Side-chain substitutions at the interface of a nanobody with a BrnT family toxin

The target was a BrnT family toxin from Nostocales, with the sequence: MSELRFEWDERKAKSNEQKHGVSFNEAETVFYDENARLLYDPEHSLEEDRYILLGMSASLRLLLVCHLYQESQEVIRIISARKATKREHQQYQSFLS

The starting binder was a nanobody of 120 residues: EVQLVESGGGLVQPGGSLRLSCTTSTSLRGIIETGWYRQAPGKQRELVASIGIYGIKNYADSMKGRFTISRDNARNTVFLEMNNLTTEDTAVYYCNAASARYTFVPENYWGQGTQVTVSS

A model of the two together, with the target as the first chain:
């Protein structure tokens, strides 16, 4: 797998960690979960395409990571991250079989 | 609904090259992966190459080094450059797009296919 490049707003990263208990450094590790699933987020994709990644972090927590891809710069911009709910955990497990 | 139109197929001699193109009829919002599959008579459809939104490419082992997938997002077009073709590459080639707009289970969209025939 090619090495991925990440960026984020540090103020947003700090507020996200305070609110959700998830650092963006942990969130970027989710992009290396080979079982992660990607979803297009039409509700927040007005001027740029936004995506949600459901996957396991390096700390073995299941997370949802909202991000966008800036193609011209070849960088993933992380917008928010949170722990998966029970329903989302069940959904992820169903994809492994 | 997403509609995919392939072009660039045809008859070519062994050792030759072809470039396939696949253009969508509309902007591909919600597409998470695009690629090419092929199906020879009497065989199952098989992956040739795919490319995800982060630009990561995947090739079937038998195509590595001979085929190159690329994408032009400004034109909503995916290309397959095929080099050093052999008669074993004769098949109908299909463009595929996987969309995930409502659930994490992708919906697949297919073009009608373009014939590639490699013959002396």
């Amino acid at each position: 797998m090619s090495e991925l490049r990440f960026e984020w707003d540090e103020r947003k990263a700090k507020s996200n960690e305070q609110k959700h208990g998830v650092s963006f450094n942990e969130a970027e590790t989710v992009f290396y979960d080979e079982n992660a699933r990607l979803l297009y987020d039409p509700e927040h994709s007005l001027e740029e395409d936004r995506y949600i990644l459901l996957g396991m972090s390096a700390s073995l927590r299941l997370l949802l990571v909202c991000h966008l891809y800036q193609e011209s710069q070849e960088v993933i911009r992380i917008i928010s991250a949170r722990k998966a709910t029970k329903r989302e955990h069940q959904q992820y497990q169903s994809f492994l079989s | 609904e997403v509609q995919l139109v392939e072009s660039g197929g045809g008859l070519v001699q062994p050792g030759g090259s072809l470039r396939l193109s696949c253009t969508t009829s509309t902007s591909l919002r919600g597409i998470i992966e695009t690629g090419w599959y092929r199906q020879a008579p009497g065989k199952q459809r098989e992956l040739v190459a795919s490319i995800g939104i982060y630009g990561i490419k995947n090739y079937a082992d038998s195509m590595k080094g001979r085929f190159t997938i690329s994408r032009d997002n400004a034109r909503n077009t995916v290309f397959l450059e095929m080099n050093n073709l052999t008669t074993e590459d004769t098949a109908v080639y299909y463009c595929n797009a996987a969309s995930a707009r409502y659930t994490f289970v992708p919906e697949n969209y297919w073009g009608q296919g373009t014939q590639v025939t490699v013959s002396s």

Residues are numbered sequentially along each chain, without an antibody numbering scheme. The site included a target strand running from R37 to Y40, further strand residues such as Y51, H67, Y69 and I76, the helical residues F31, E71 and F95, and the loop residue D49. On the binder, R29 in CDR1 met target Y40 and D49, Y54 in CDR2 lay among target F31, H67, Y69 and I76, and CDR3 followed the R37 to Y40 strand. All structures were predicted, and every statement about binding rests on a computed assessment of their interfaces rather than on measurement.

Round 1 combined I32M in CDR1 with Y102W in CDR3 and was predicted to destabilize the complex. Methionine rested on target L38 as isoleucine had, and tryptophan, like tyrosine, only grazed target L39. Neither found a new partner, while binder R29 lost its hydrogen bonds to target Y40 and S45 and gained one to Y51. The starting sequence remained the working design.

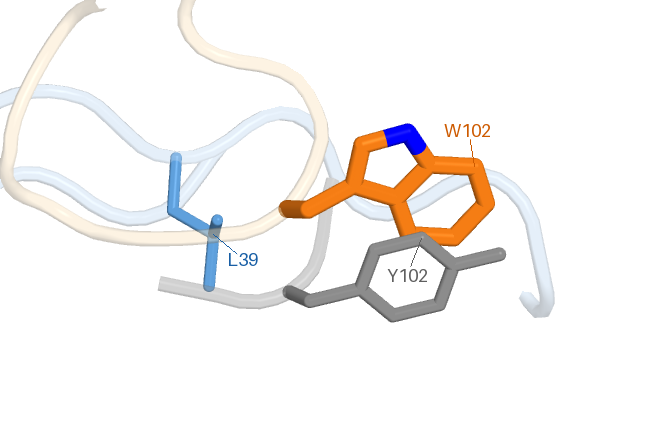
Y102W beside target L39, with the old side chain in gray, the new one in orange and the target in blue. These views use one predicted model apiece and draw its polar contacts as dashes; the description keeps to bonds found in a majority of the models.

In round 2, R29N and Y54M were predicted to destabilize the complex greatly. The variant could not be placed reliably on the target, so its contacts were unknown. Asparagine lacks the charge behind arginine's salt bridge to target D49, and methionine lacks the ring that tyrosine set against target F31, H67, Y69 and I76. Either loss could have been responsible.

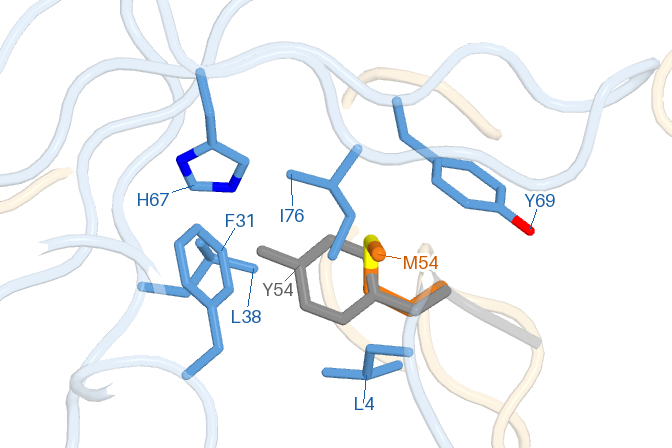
Y54M, laid onto the earlier design's pose, among target F31, H67, Y69 and I76.

The CDR3 substitution T103S, in round 3, was predicted to stabilize the complex. Threonine had only brushed target L39, and serine lay just as lightly against L38 and L39. However, new hydrogen bonds joined the backbone of binder F104 to target R37 and that of binder G30 to target Y51, although a few other contacts lapsed. Removing threonine's branching methyl group may have let the loop settle along the strand. T103S entered the working design.

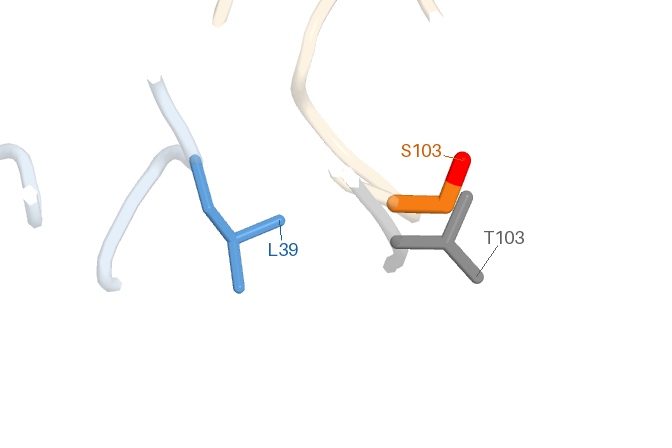
T103S next to target L39.

Round 4 paired G30P with Y102G and left predicted stability essentially unchanged. In CDR1, proline exchanged glycine's hydrogen bond to target Y51 for packing against Y40. In CDR3, G102 formed a main-chain hydrogen bond with target Y40. The tyrosine ring at binder position 102 thus seemed dispensable in this pairing, but neither substitution was kept.

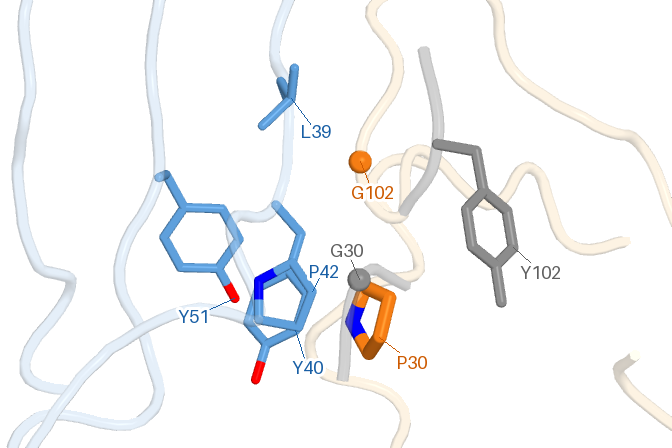
G30P and Y102G with target L39, Y40, P42 and Y51.

V105A, in round 5, was also predicted to be neutral. Alanine at this CDR3 position still reached target F95, and binder F104 regained a contact with target I52, suggesting that valine's extra bulk contributed little. The working design retained valine.

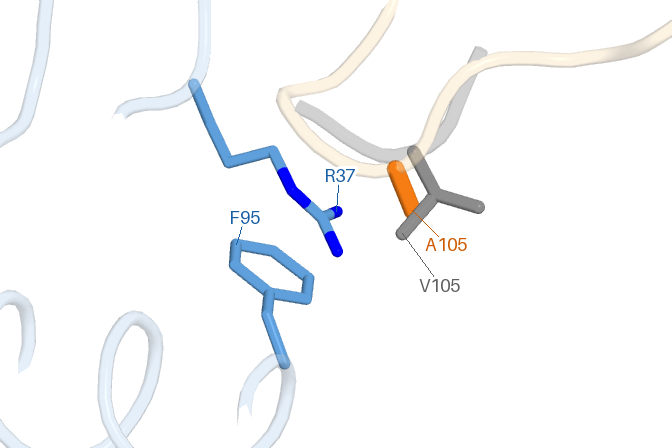
V105A near target R37 and F95.

For I32M with Y54F, in round 6, the prediction was a large destabilization, with no dependable binding orientation. Binder I32 had been lying against target L38 and Y51, while binder Y54 hydrogen bonded to target H67. Phenylalanine keeps the ring but lacks the hydroxyl, so losing that bond was a plausible cause, though it could not be separated from the effect of the more flexible methionine.

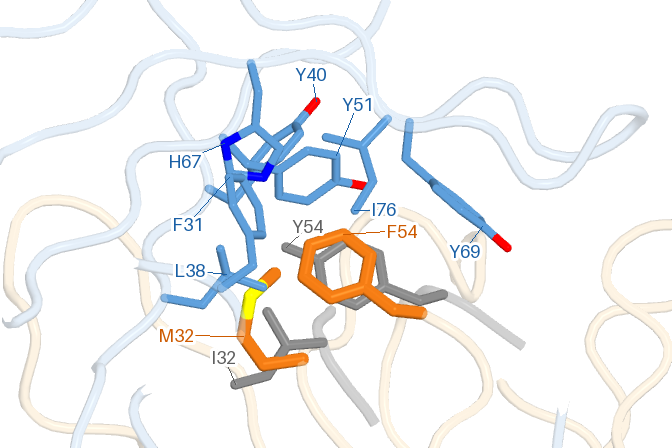
Y54F and I32M with target F31, L38, Y51, H67, Y69 and I76.

Round 7 introduced G30P and G55R, which were predicted neither to stabilize nor to destabilize the complex appreciably. Proline again leaned on target Y40. In CDR2, where glycine had scarcely reached target Y69, arginine lay against Y69 and formed a salt bridge with target E71. Binder N73 lost its hydrogen bond to that same glutamate, so one polar interaction may simply have replaced another. The pair was set aside.

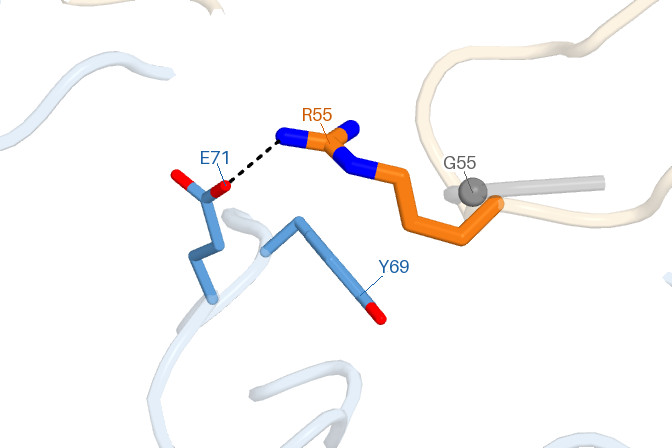
G55R beside target Y69 and E71.

G30P alone, in round 8, made no appreciable difference to predicted stability and was not adopted. The proline ring met target Y40, and the backbone of binder R29 took over glycine's hydrogen bond to target Y51, apparently an even exchange.

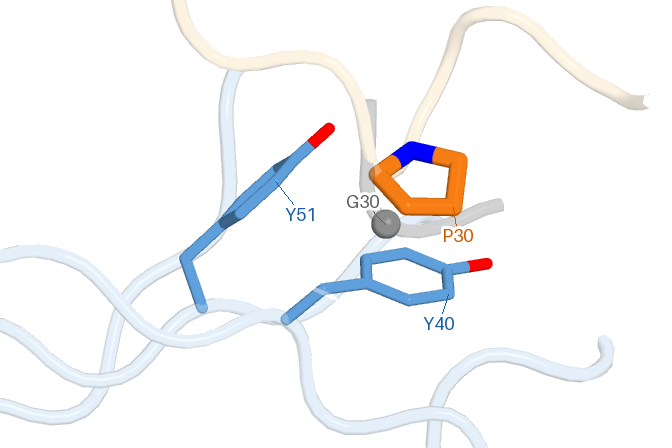
G30P with target Y40 and Y51.

In round 9, R29F and I32Y were predicted to destabilize the complex severely. No trustworthy arrangement of the two chains emerged. Phenylalanine could not have preserved arginine's salt bridge with target D49, and tyrosine may have been too large for the space that isoleucine occupied against target L38 and Y51.

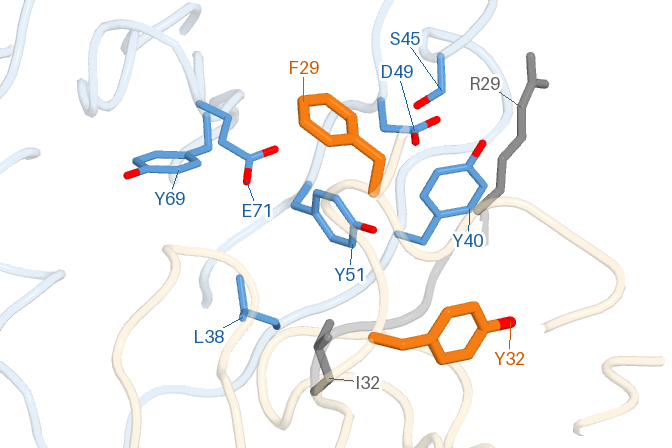
R29F and I32Y, laid onto the earlier design's pose, near target L38, Y40, D49 and Y51.

Round 10 made the CDR3 substitution R101I, which was predicted to stabilize the complex. Arginine had made only glancing contact with target L39 and Y40, whereas isoleucine packed against Y40 and P42. A compact hydrophobic side chain probably suited these two rings better than a long, charged one. Binder R29 also recovered its hydrogen bond to target Y40, and binder A100 its contact with target L39, although G30 released target Y51. R101I joined T103S in the working design.

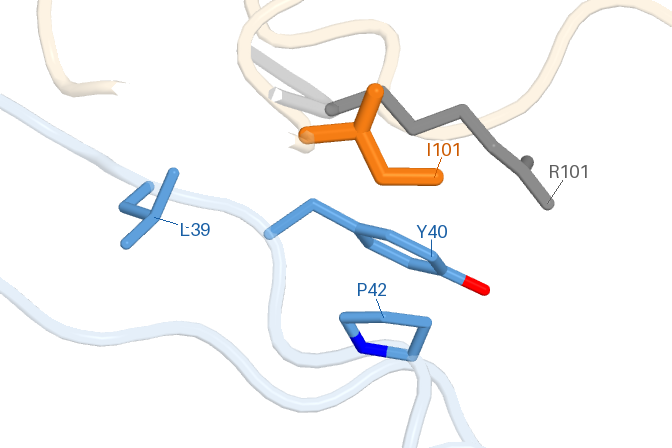
R101I with target L39, Y40 and P42.

G30W and I53L, in round 11, were predicted to be strongly destabilizing. Tryptophan made fuller contact with target Y40 than glycine had, and leucine in CDR2 kept isoleucine's partners, target L38 and Y51. Binder I32 lost its contact with target Y51, perhaps reflecting a shift in CDR1, but the contacts did not explain the size of the penalty.

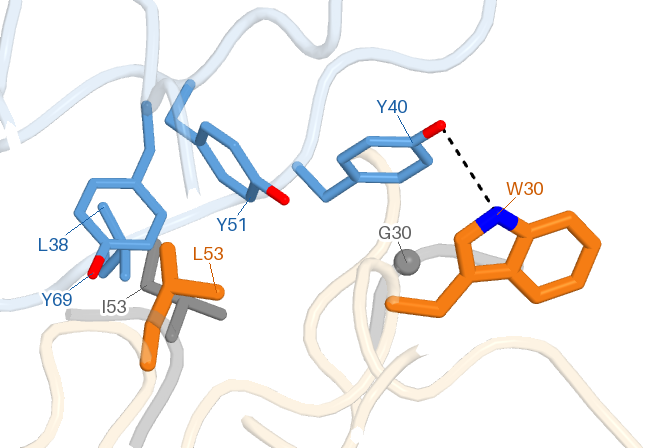
I53L and G30W among target L38, Y40, Y51 and Y69.

A large predicted destabilization also followed A100G in round 12. Glycine preserved this CDR3 residue's main-chain hydrogen bond with target Y40 but had no methyl group to rest on target L39. Its neighbour I101 also stopped packing against target Y40. The alanine probably both supplied a small hydrophobic contact and restrained the loop.

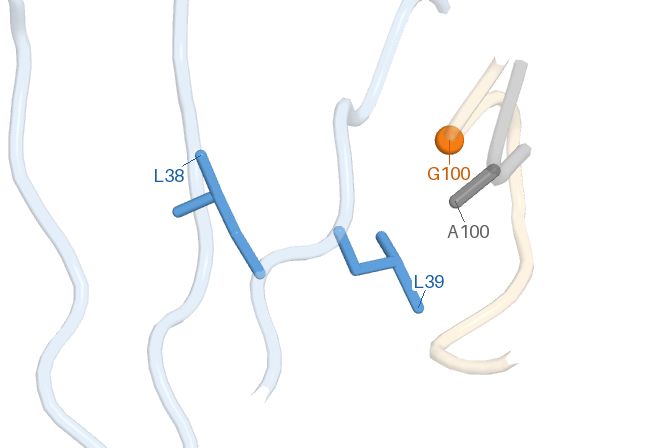
A100G beside target L38 and L39.

Round 13 tested G55R alone, and it was predicted to destabilize the complex. Glycine had no consistent partner in this background, and arginine now paired with target E74 instead of E71. Binder I32 and A100 lost their respective contacts with target Y51 and L39. As in round 7, an added salt bridge brought no net benefit, possibly because it came at the expense of existing interactions.

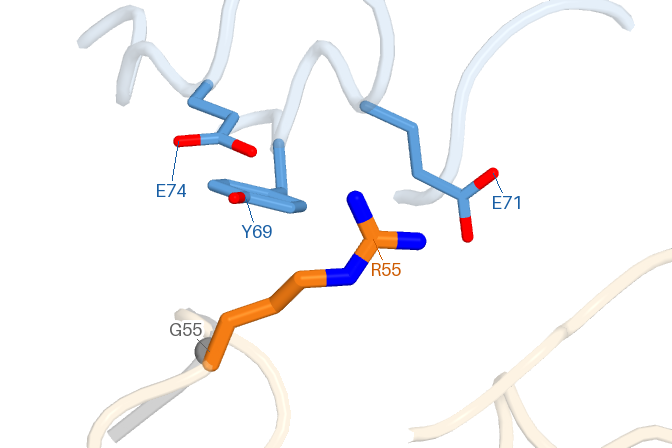
G55R with target Y69, E71 and E74.

In round 14, I31Y in CDR1 was predicted to destabilize the complex greatly. Isoleucine had only skimmed target Y51, and tyrosine found no lasting contact, so the effect was probably indirect. The larger ring may have disturbed the binder's own loops, since I32 drew away from target Y51 and I101 from target Y40.

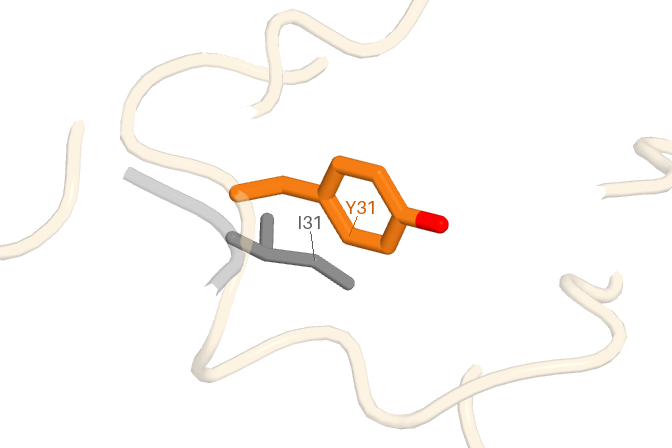
I31Y, with no target residue close enough to be drawn.

Round 15 combined Y54W with I101Q and was predicted to stabilize the complex. Tryptophan retained tyrosine's packing against target F31, H67, Y69 and I76, its hydrogen bond to H67 and its backbone hydrogen bond to Y69, while also reaching target L4 and L53. The indole offers a broader nonpolar surface while still carrying a hydrogen-bond donor. Glutamine gave up isoleucine's packing against target Y40 and P42. Elsewhere, binder R29 gained a salt bridge to target D49, and the backbone of binder I31 bonded to target Y51. The contacts pointed toward tryptophan, but neither substitution was tested alone, and both entered the working design.

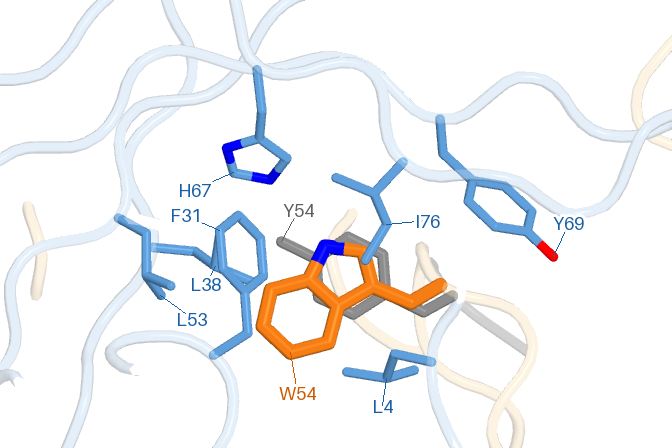
Y54W among target L4, F31, L53, H67, Y69 and I76.

I31V and F104L, in round 16, were predicted to destabilize the complex substantially. With valine, the backbone hydrogen bond to target Y51 disappeared. Leucine kept phenylalanine's contacts with target R37, L39 and F95 but not those with target L38 and L54, suggesting that it underfilled this hydrophobic patch. Both changes may have contributed.

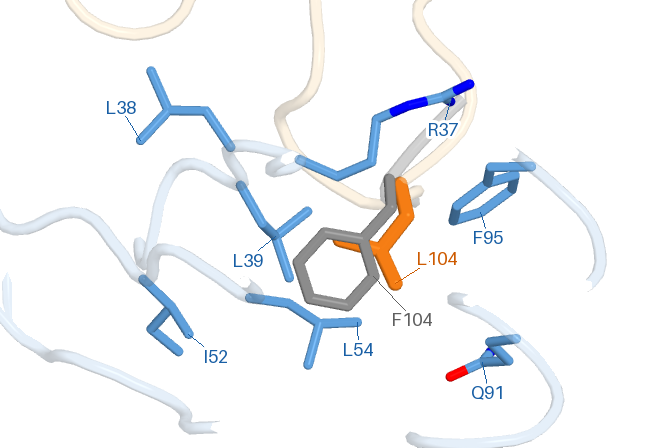
F104L with target R37, L38, L39, I52, L54 and F95.

In round 17, W54F with Y102G produced a large predicted destabilization. Phenylalanine picked up target L38 but lost target L4 and L53, along with the hydrogen bonds to H67 and Y69. Glycine again bonded to the backbone of target Y40. Because Y102G had been tolerated in round 4, W54F was the likelier cause, although that earlier pairing and background were different.

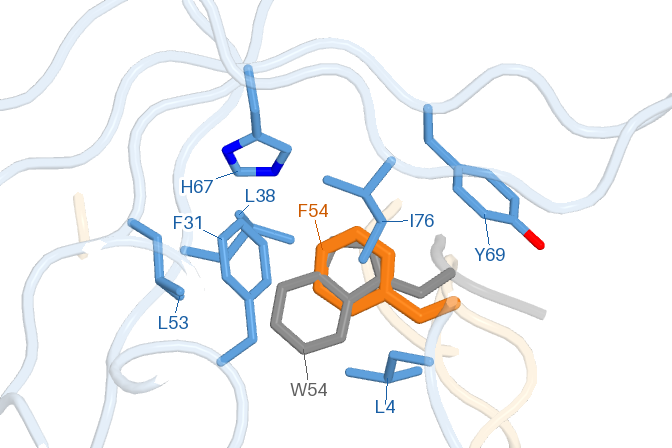
W54F among target L4, F31, L38, L53, H67 and Y69.

R29L, in round 18, was predicted to destabilize the complex severely. Leucine lay against target Y40 and D49, and its backbone bonded to Y51, but it could supply neither arginine's hydrogen bond to Y40 nor its salt bridge to D49. Binder I31 and I32 also lost their hold on target Y51. Nonpolar contact appeared to be a poor replacement for a positive charge beside this aspartate.

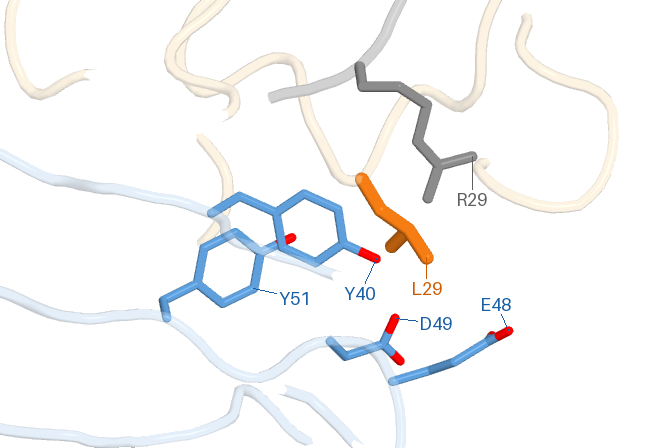
R29L, with the old binder laid onto the new pose, near target Y40, E48, D49 and Y51.

The best design overall was the working design from round 15, which differed from the start by Y54W, R101Q and T103S. Its interface was modelled with confidence, and its complex was predicted to be far more stable than the original. Its sequence was: EVQLVESGGGLVQPGGSLRLSCTTSTSLRGIIETGWYRQAPGKQRELVASIGIWGIKNYADSMKGRFTISRDNARNTVFLEMNNLTTEDTAVYYCNAASAQYSFVPENYWGQGTQVTVSS

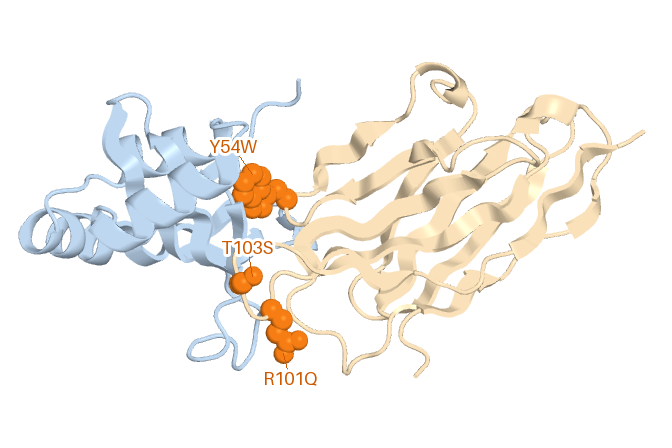
The whole final complex, with the target in pale blue, the binder in pale orange and the side chains changed by Y54W, R101Q and T103S as orange spheres.

Taken together, the predictions favored a binder with an anchor in each CDR. Position 54 was best served by a large aromatic residue able to hydrogen bond to target H67, with tryptophan covering the most target residues. Position 29 called for arginine, facing target Y40 and D49. At position 104, phenylalanine spanned the largely hydrophobic surface formed by target R37 to L39, L54 and F95. Around these anchors, the favored designs kept isoleucine at binder positions 31, 32 and 53, near target Y51, alanine at 100 for the pairing with target Y40, and serine at 103. Position 105 tolerated alanine, and at 101 isoleucine improved on arginine, while glutamine's own contribution remained unresolved.

The predictions disfavored removing the charge at binder position 29, trimming 100 to glycine and placing tyrosine at 31, and they offered no reward for arginine at 55. Every variant with phenylalanine or methionine at 54, or with a new aromatic residue in CDR1, also fared much worse, although most of these carried a second substitution.